# Substitutions in a minibinder against a Catenulispora anti-sigma kinase

A phenylalanine stood out on the helical site studied here, beside a patch of aliphatic side chains and a stretch of mixed charges. The target was a putative anti-sigma regulatory factor, a serine/threonine protein kinase from Catenulispora, and the binder had 82 residues. All structures and binding outcomes were computed, not measured.

Target sequence: MDPEAHSLRTSAGIETGSDLDGEAGTEAETVVIQVPADADYLPIIRSASAHVATKLGCTLSEVADLRLAVDEACGLLLRHTVRDGDATDGANSVGDLVCRFILEGSSLRAVLSRQARNVASPQSDEFGWTILSALVDDIVWRVDGPTVHVEILKRRTGGK

Starting binder: MKAKSLEEVIRYLKEKYNLEGYEYEREVKSKGDEYYKIVRIENPDDGYAFIILQQYDKNGKPKKFIVYDSYKGEEYEFVVEE

Structure prediction before any mutation:
């Protein structure tokens, strides 16, 4: 009985794009970072997330929250997925962590993905999921074919 | 494991893992009347990081410290000494 975890998966509004088009043309800013799926490369994603949030005009508190949330999302991906044997047929970029920062008006969406086999989805009472749920406005774990995604939505409060 | 304070947990982790990294803290309110202070210790040269949750009650009294090793996905706790 974890109604909070289920209520936090409101990604249906994301699919419809409702509410994000207050300013046509500004929703297009996207930053993409791709690194090996190894914790040694997470500092690059950490730095990028802080830089992007700062560029969007987030407060220092919002920048810190997003940085921590993105780092935990990466950790969840690294723990709950494994590189498939077929995925390692010489294509080293297959199975990498890909982080997309999508700037949508007053919101930042971070989509972390990995082409890998999902061995377990995080539970609502798992420590990493608990941390993420407290720091961001929405979080979704999604498996789409060969790709596992963690989608984070953070609404900026320091501006509009 | 037992600790008297958050500073003891931080010191333990820095010594055990030879960390010289940065730390950051944030307070959040969980469901109910439980409050958490989140401290993150990271090594700037790699992705190894620890997250410590200090759980305390509505009177500010610490109840336990939960350590999460974000690289290995392991968690353990320190019981508050005293």
């Amino acid at each position: 009985m974890d109604p909070e975890a289920h209520s936090l998966r409101t990604s249906a509004g994301i699919e419809t794009g409702s509410d994000l088009d207050g300013e046509a043309g500004t929703e297009a800013e996207t930053v993409v970072i791709q690194v090996p799926a190894d914790a040694d490369y997470l500092p690059i994603i950490r730095s990028a997330s802080a830089h992007v949030a700062t560029k969007l005009g987030c407060t220092l508190s919002e920048v810190a929250d997003l940085r921590l949330a993105v780092d935990e999302a990466c950790g969840l991906l690294l723990r709950h997925t494994v590189r498939d044997g077929d995925a390692t047929d010489g294509a080293n970029s297959v199975g990498d962590l890909v982080c997309r920062f999508i700037l949508e008006g007053s919101s930042l969406r971070a989509v972390l993905s990995r082409q890998a086999r999902n061995v377990a989805s995080p539970q609502s009472d798992e420590f990493g999921w608990t941390i993420l749920s407290a720091l961001v406005d929405d979080i979704v774990w999604r498996v789409d074919g060969p790709t596992v995604h963690v989608e984070i939505l953070k609404r900026r409060t320091g501006g509009k | 494991m037992k600790a008297k304070s958050l500073e003891e947990v931080i010191r333990y982790l820095k010594e055990k893992y030879n960390l010289e990294g940065y730390e950051y803290e944030r307070e959040v309110k969980s469901k109910g009347d439980e409050y958490y202070k989140i401290v993150r210790i990271e090594n700037p040269d790699d992705g190894y990081a620890f997250i410590i949750l200090q759980q305390y009650d509505k009177n500010g009294k610490p109840k336990k410290f939960i350590v999460y090793d974000s690289y290995k996905g392991e968690e353990y706790e320190f019981v508050v000494e005293e």

Each round modified the incumbent, the best design so far.

## Round 1: V28L, E42Y, D46E, Y68A

Binder Val28 grazed target Leu135, Glu42 paired with target Arg46 and Arg67, and Asp46 made a backbone hydrogen bond to Arg46. Binder Tyr68 met target Phe127 and Arg79.

The set was predicted to be tolerated, without gain, and the starting design stayed. The binder docked differently, with Ala68 against target Leu68, so the tie said little about the original contacts.

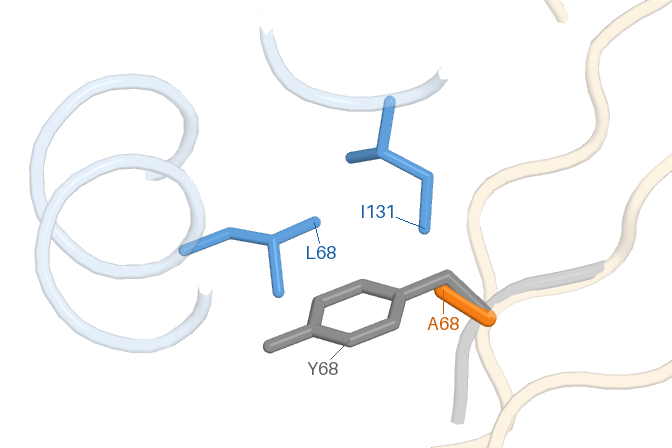
Y68A near target Leu68 and Ile131, with the old binder laid onto the new pose (old side chain gray, new orange, target blue). Only one of the repeated predictions is pictured each time, with dashes for its possible hydrogen bonds; the text counts only contacts that most of the models share.

## Round 2: Y24H, E42S, G47I, Y71D

Binder Tyr24 lay against target Ala64 and Leu68, and Tyr71 against target Ala39. Binder Glu42 and the Gly47 backbone both engaged target Arg46.

Predicted affinity was lower, and the set was dropped. No reliable pose emerged, although lost aromatic packing and salt bridges were plausible causes.

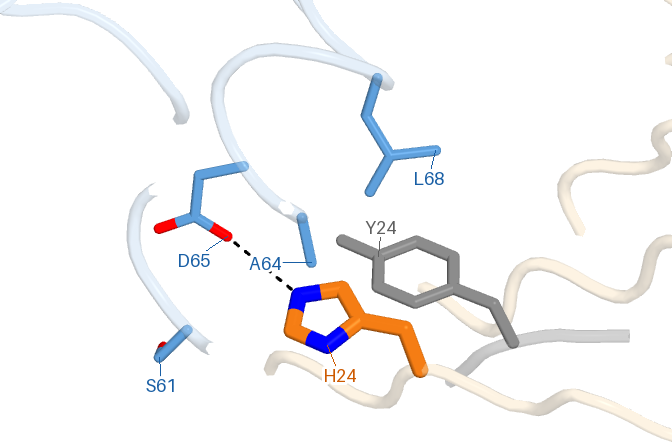
Y24H with target Ser61, Ala64, Asp65 and Leu68.

## Round 3: Y68R

Binder Tyr68, on strand 5, rested on target Phe127 and hydrogen-bonded to Arg79.

The predicted effect was positive, and Y68R entered the incumbent. Arginine kept the Phe127 contact and added salt bridges to target Glu72 and Asp125. Its long stem apparently replaced the ring's packing, while the new pairings outweighed repulsion from Arg79.

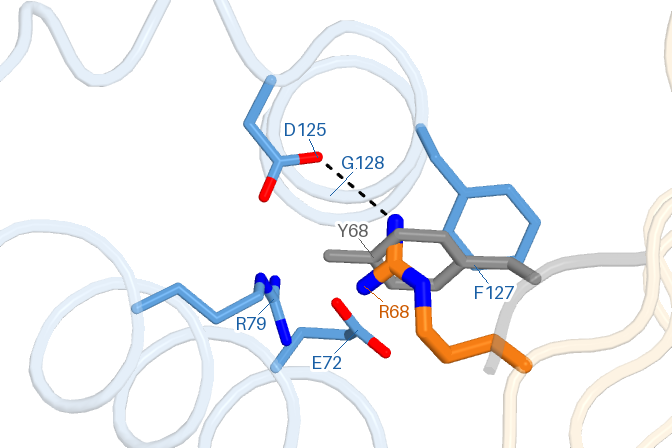
Y68R among target Glu72, Arg79, Asp125 and Phe127.

## Round 4: Y22W

Binder Tyr22 sat in a loop without a persistent target contact.

Predicted affinity was essentially unchanged, so the incumbent stood. Tryptophan only brushed target Arg67, probably burying too little surface to matter.

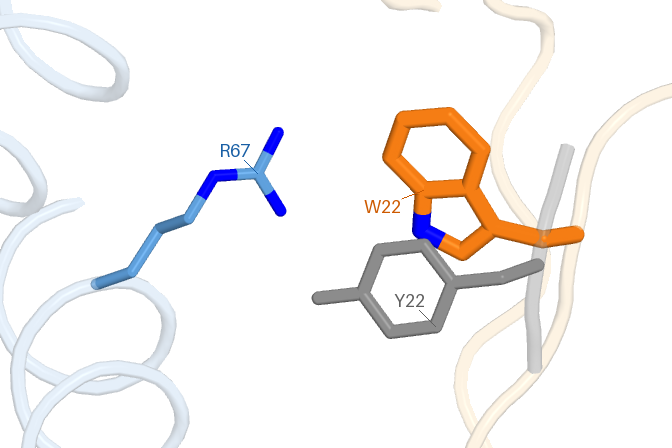
Y22W beside target Arg67.

## Round 5: E25D, Y36F, N43V, R68Y

Binder Glu25 and Asn43 had no lasting target contacts, Tyr36 skimmed target Thr130, and Arg68 bridged to target Glu72 and Asp125.

The variant was far inferior by the score and was discarded. It could not be placed reliably. Losing the Arg68 bridges probably contributed, but the starting design had docked with tyrosine there, so the other substitutions may also have mattered.

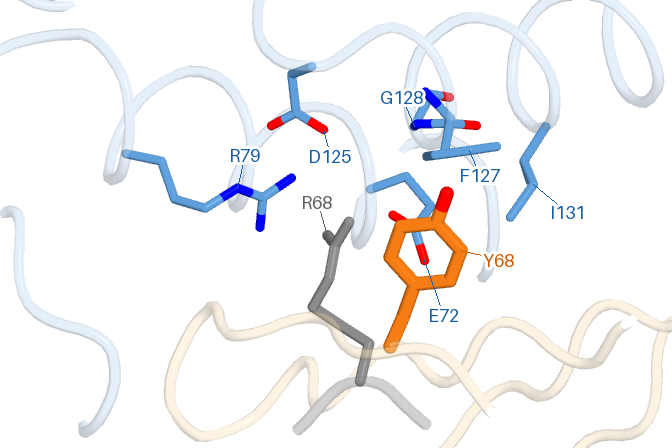
R68Y with target Glu72, Arg79, Asp125 and Phe127.

## Round 6: R26E, R40V, R68N, S70W

Binder Arg26, Arg40 and Arg68 paired with target Asp65, Asp71 and Glu72, respectively. Binder Ser70 lightly touched target Leu42, Asp71 and Glu72.

The set was predicted to be severely damaging and was not kept. Its pose was uncertain. Stripping positive charge from opposite these acids, or crowding the loop with tryptophan, could have been responsible.

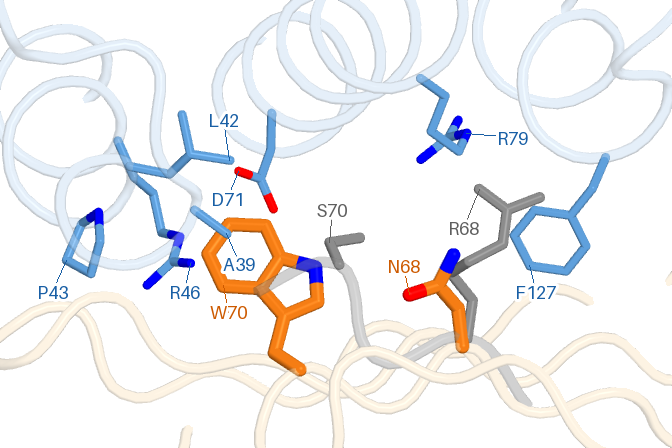
R68N and S70W laid onto the earlier design's pose, near target Leu42, Asp71, Arg79 and Phe127.

## Round 7: Y24R, R40P, Y71H, E75D

Binder Tyr24 covered target Ala64 and Leu68, and Arg40 paired with target Asp71. Binder Tyr71 met target Ala39, Pro43 and Arg46, while Glu75 grazed target Phe127.

By the model, this variant was much less likely to bind, and the incumbent remained. No dependable complex formed. Proline may have disrupted the backbone hydrogen bonding of strand 3, compounding the loss of tyrosine packing.

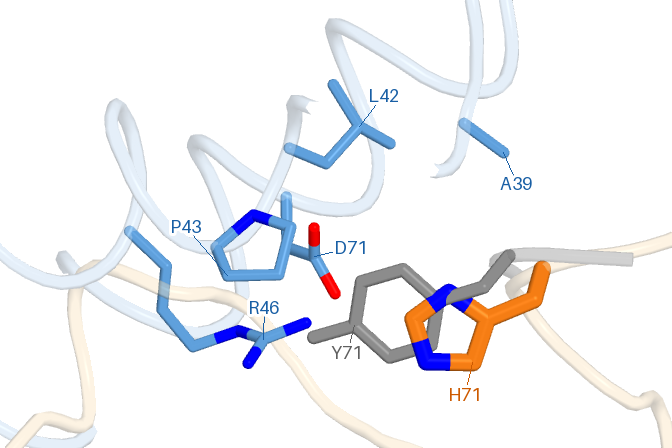
Y71H laid onto the earlier design's pose, near target Ala39, Pro43 and Arg46.

## Round 8: Y24W, Y36F

On strand 2, binder Tyr24 contacted target Ala64 and Leu68 and hydrogen-bonded to Asp65. Binder Tyr36 just reached target Thr130.

The predicted effect was neutral, and neither substitution was retained. Trp24 kept the Leu68 contact but lost the hydrogen bond. New contacts from binder Ile51 to target Ile131 and from binder Ser70 to target Arg79 may have compensated.

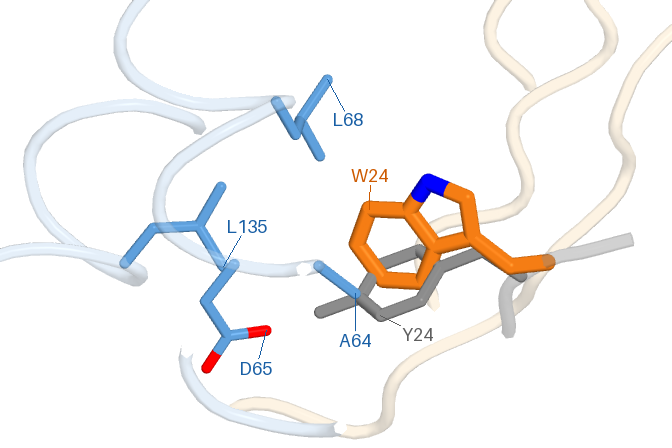
Y24W with target Ala64, Asp65, Leu68 and Leu135.

## Round 9: I38R, G47Y

Binder Ile38, on strand 3, pressed against target Ile131, and the Gly47 backbone bonded to target Arg46.

Predicted affinity was much lower, and the pair was rejected. The pose was unresolved. A charge facing the aliphatic patch was a likely liability, though the bulky loop tyrosine could not be excluded.

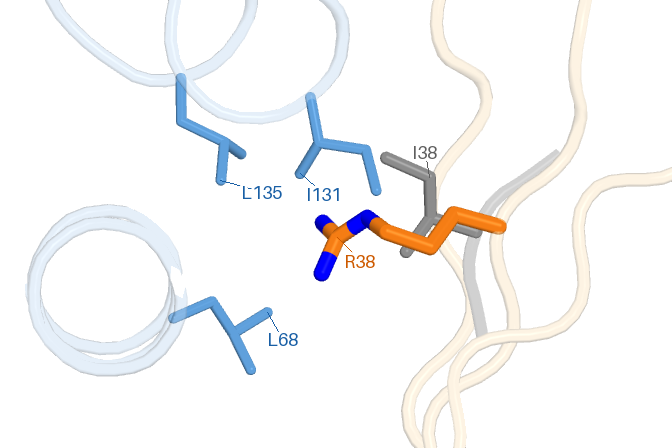
I38R facing target Leu68, Ile131 and Leu135.

## Round 10: I38L, E42D

Binder Ile38 contacted target Ile131, while Glu42, on the same strand, formed a salt bridge with target Arg67.

The pair was inferior by the score, leaving the incumbent in place. Although conservative, it yielded no trustworthy pose. Altered branching might have spoiled the packing, or the shorter acid might have fallen short of its partner.

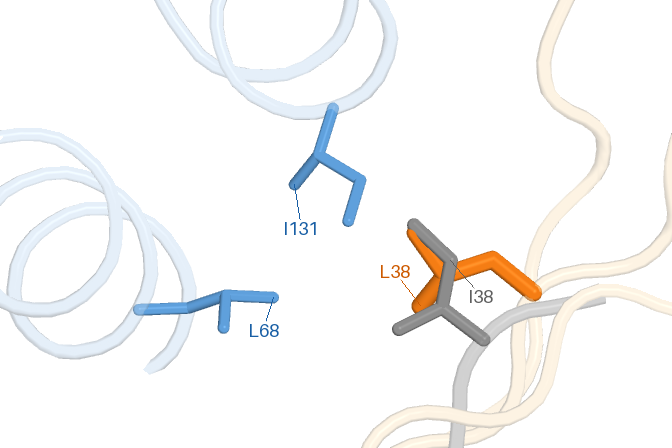
I38L beside target Leu68 and Ile131.

## Round 11: R26K, R40A

Binder Arg26 paired with target Asp65. Binder Arg40 touched target Leu68 and bridged to Asp71, but lay close to target Arg46 and Arg67.

The pair was predicted to be advantageous and was carried forward. In a shifted pose, Lys26 kept the Asp65 bridge and reached target Leu135, Ala40 met Leu68, and binder Tyr48 engaged Arg46 and Arg67. Relief of repulsion at position 40 plausibly outweighed the lost bridge, though neither substitution was tested alone.

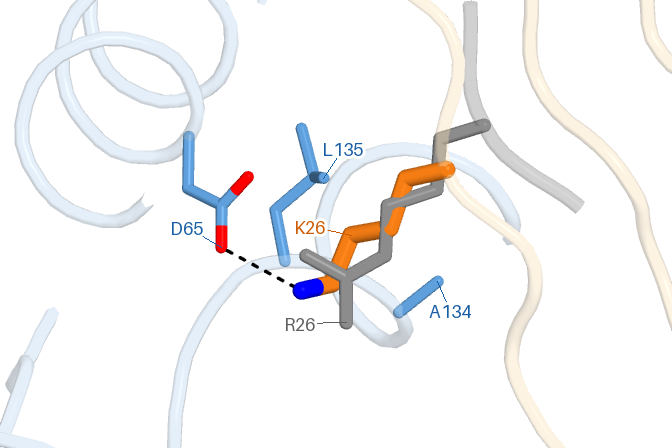
R26K with target Asp65, Ala134 and Leu135.

## Round 12: E20T, E23D, D46G, I66T

Binder Glu20 and Glu23 had no stable target partners. Binder Asp46 bonded through its backbone to target Arg46, and Ile66 leaned on target Phe127.

The variant was superior by the score and became the incumbent. Gly46 and Thr66 preserved those contacts, while binder Tyr24 lost its recently acquired packing against target Leu135. The contacts did not explain the gain.

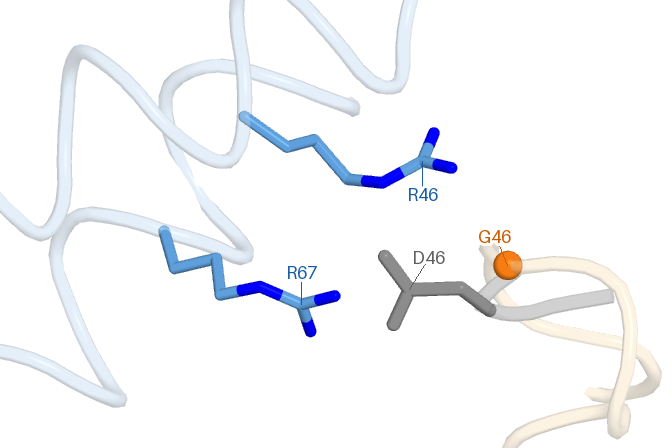
D46G near target Arg46 and Arg67.

## Round 13: L53K, R68P

Binder Leu53, on strand 4, lay against target Phe127 and Thr130. Binder Arg68 also met Phe127 while bridging to target Glu72 and Asp125.

The predicted effect was strongly negative, and both were dropped. No credible pose remained. Lysine probably brought charge into a nonpolar contact, while proline removed the bridging side chain and may have distorted strand 5.

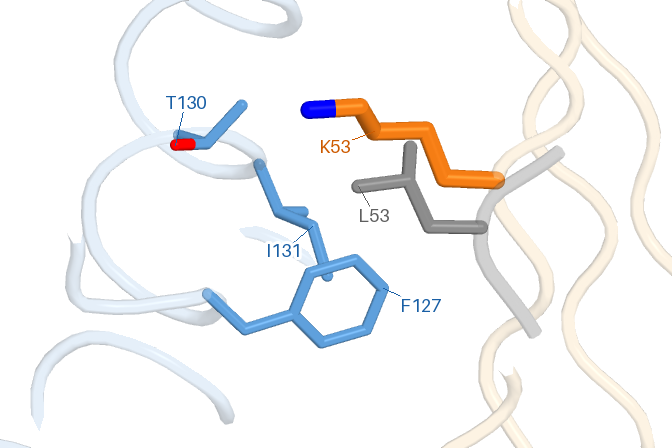
L53K with target Phe127, Thr130 and Ile131.

## Round 14: K14M, G47N

Binder Lys14, in the helix, made no consistent target contact, and the loop residue Gly47 now only grazed target Arg46.

Predicted affinity was higher, and both joined the incumbent. Asn47 settled against target Pro43, while Met14 remained uninvolved. Binder Asp23 gained a salt bridge to target Arg67, and Tyr24 regained target Leu135. Binder Lys26 traded packing for a hydrogen bond to target Ser61, and Val28 left target Ala134. The loop substitution seemed the likelier cause but was not isolated.

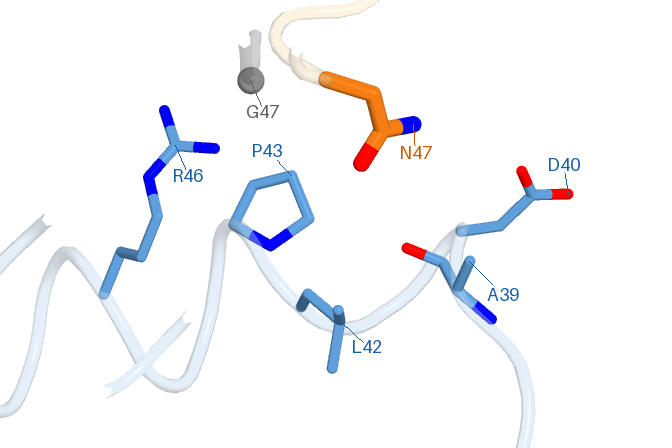
G47N near target Ala39, Pro43 and Arg46.

## Round 15: A40R, Y71I

Binder Ala40 lightly touched target Leu68, and Tyr71 no longer held a steady contact.

The model made this variant far less likely to bind, and it was set aside. Arg40 recovered its bridge to target Asp71 but again approached Arg46 and Arg67, while Ile71 brushed target Ala39. Binder Tyr24 and Tyr36 lost packing on target Leu135 and Ala134, respectively, suggesting that arginine's charge or bulk unsettled the interface.

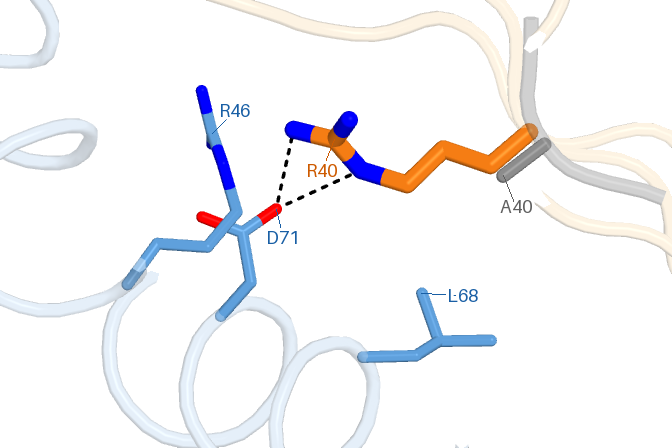
A40R with target Arg46, Leu68 and Asp71.

## Round 16: R11E, A40R

Binder Arg11, in the helix, had no regular target partner, and Ala40 skimmed target Leu68.

The pair was predicted to be highly damaging, and the incumbent held. Glu11 made no steady contact. Arg40 sat near target Arg46 and Arg67 without the Asp71 bridge, and packing was lost at target Ile131, Ala134 and Leu135. Together with the previous round, this implicated Arg40, although an indirect effect of R11E remained possible.

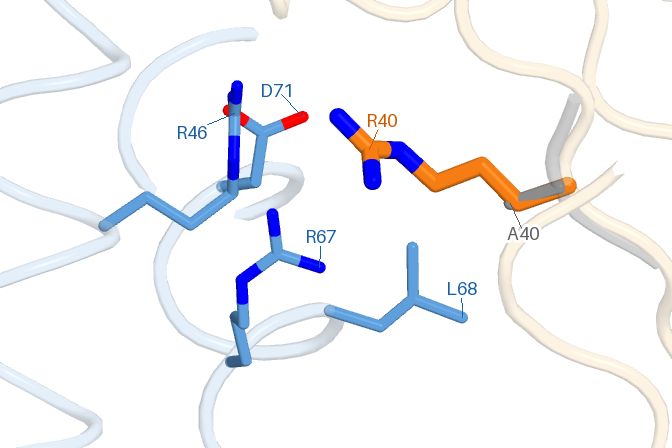
A40R among target Arg46, Arg67, Leu68 and Asp71.

## The final design and what the predictions favored

The round 14 design was best overall and far superior to the start by the score, with a confidently modelled interface. It carried K14M, E20T, E23D, R26K, R40A, D46G, G47N, I66T and Y68R.

Final binder: MKAKSLEEVIRYLMEKYNLTGYDYEKEVKSKGDEYYKIVAIENPDGNYAFIILQQYDKNGKPKKFTVRDSYKGEEYEFVVEE

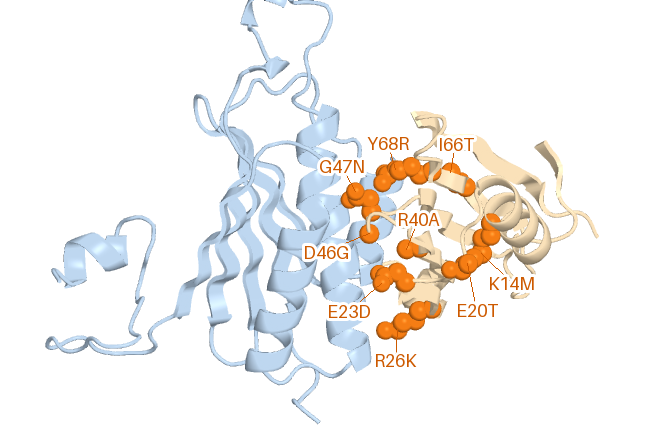
The final complex, with the target pale blue, the binder pale orange and side chains differing from the start as orange spheres.

The predictions favored a largely nonpolar sheet face over target Leu68, Phe127, Ile131, Ala134 and Leu135. The binder supplied aromatics at 24 and 36, aliphatic side chains at 38, 51 and 53, and threonine or isoleucine at 66.

Around that patch, they favored complementary charges. Binder Arg68, which paired with target Glu72 while lying on Phe127, was the only gain isolated by a single substitution. Binder Lys26 matched target Asp65, and acids at 23 and 42 matched target Arg67 and Arg46. In the binder loop, Gly46, Asn47 and Tyr48 fitted around target Pro43 and Arg46.

Binder position 40 fared best as a small, neutral alanine. On the evidence of combined substitutions, the predictions favored avoiding arginine there, positive charge at 38 or 53, and proline in the contacting strands.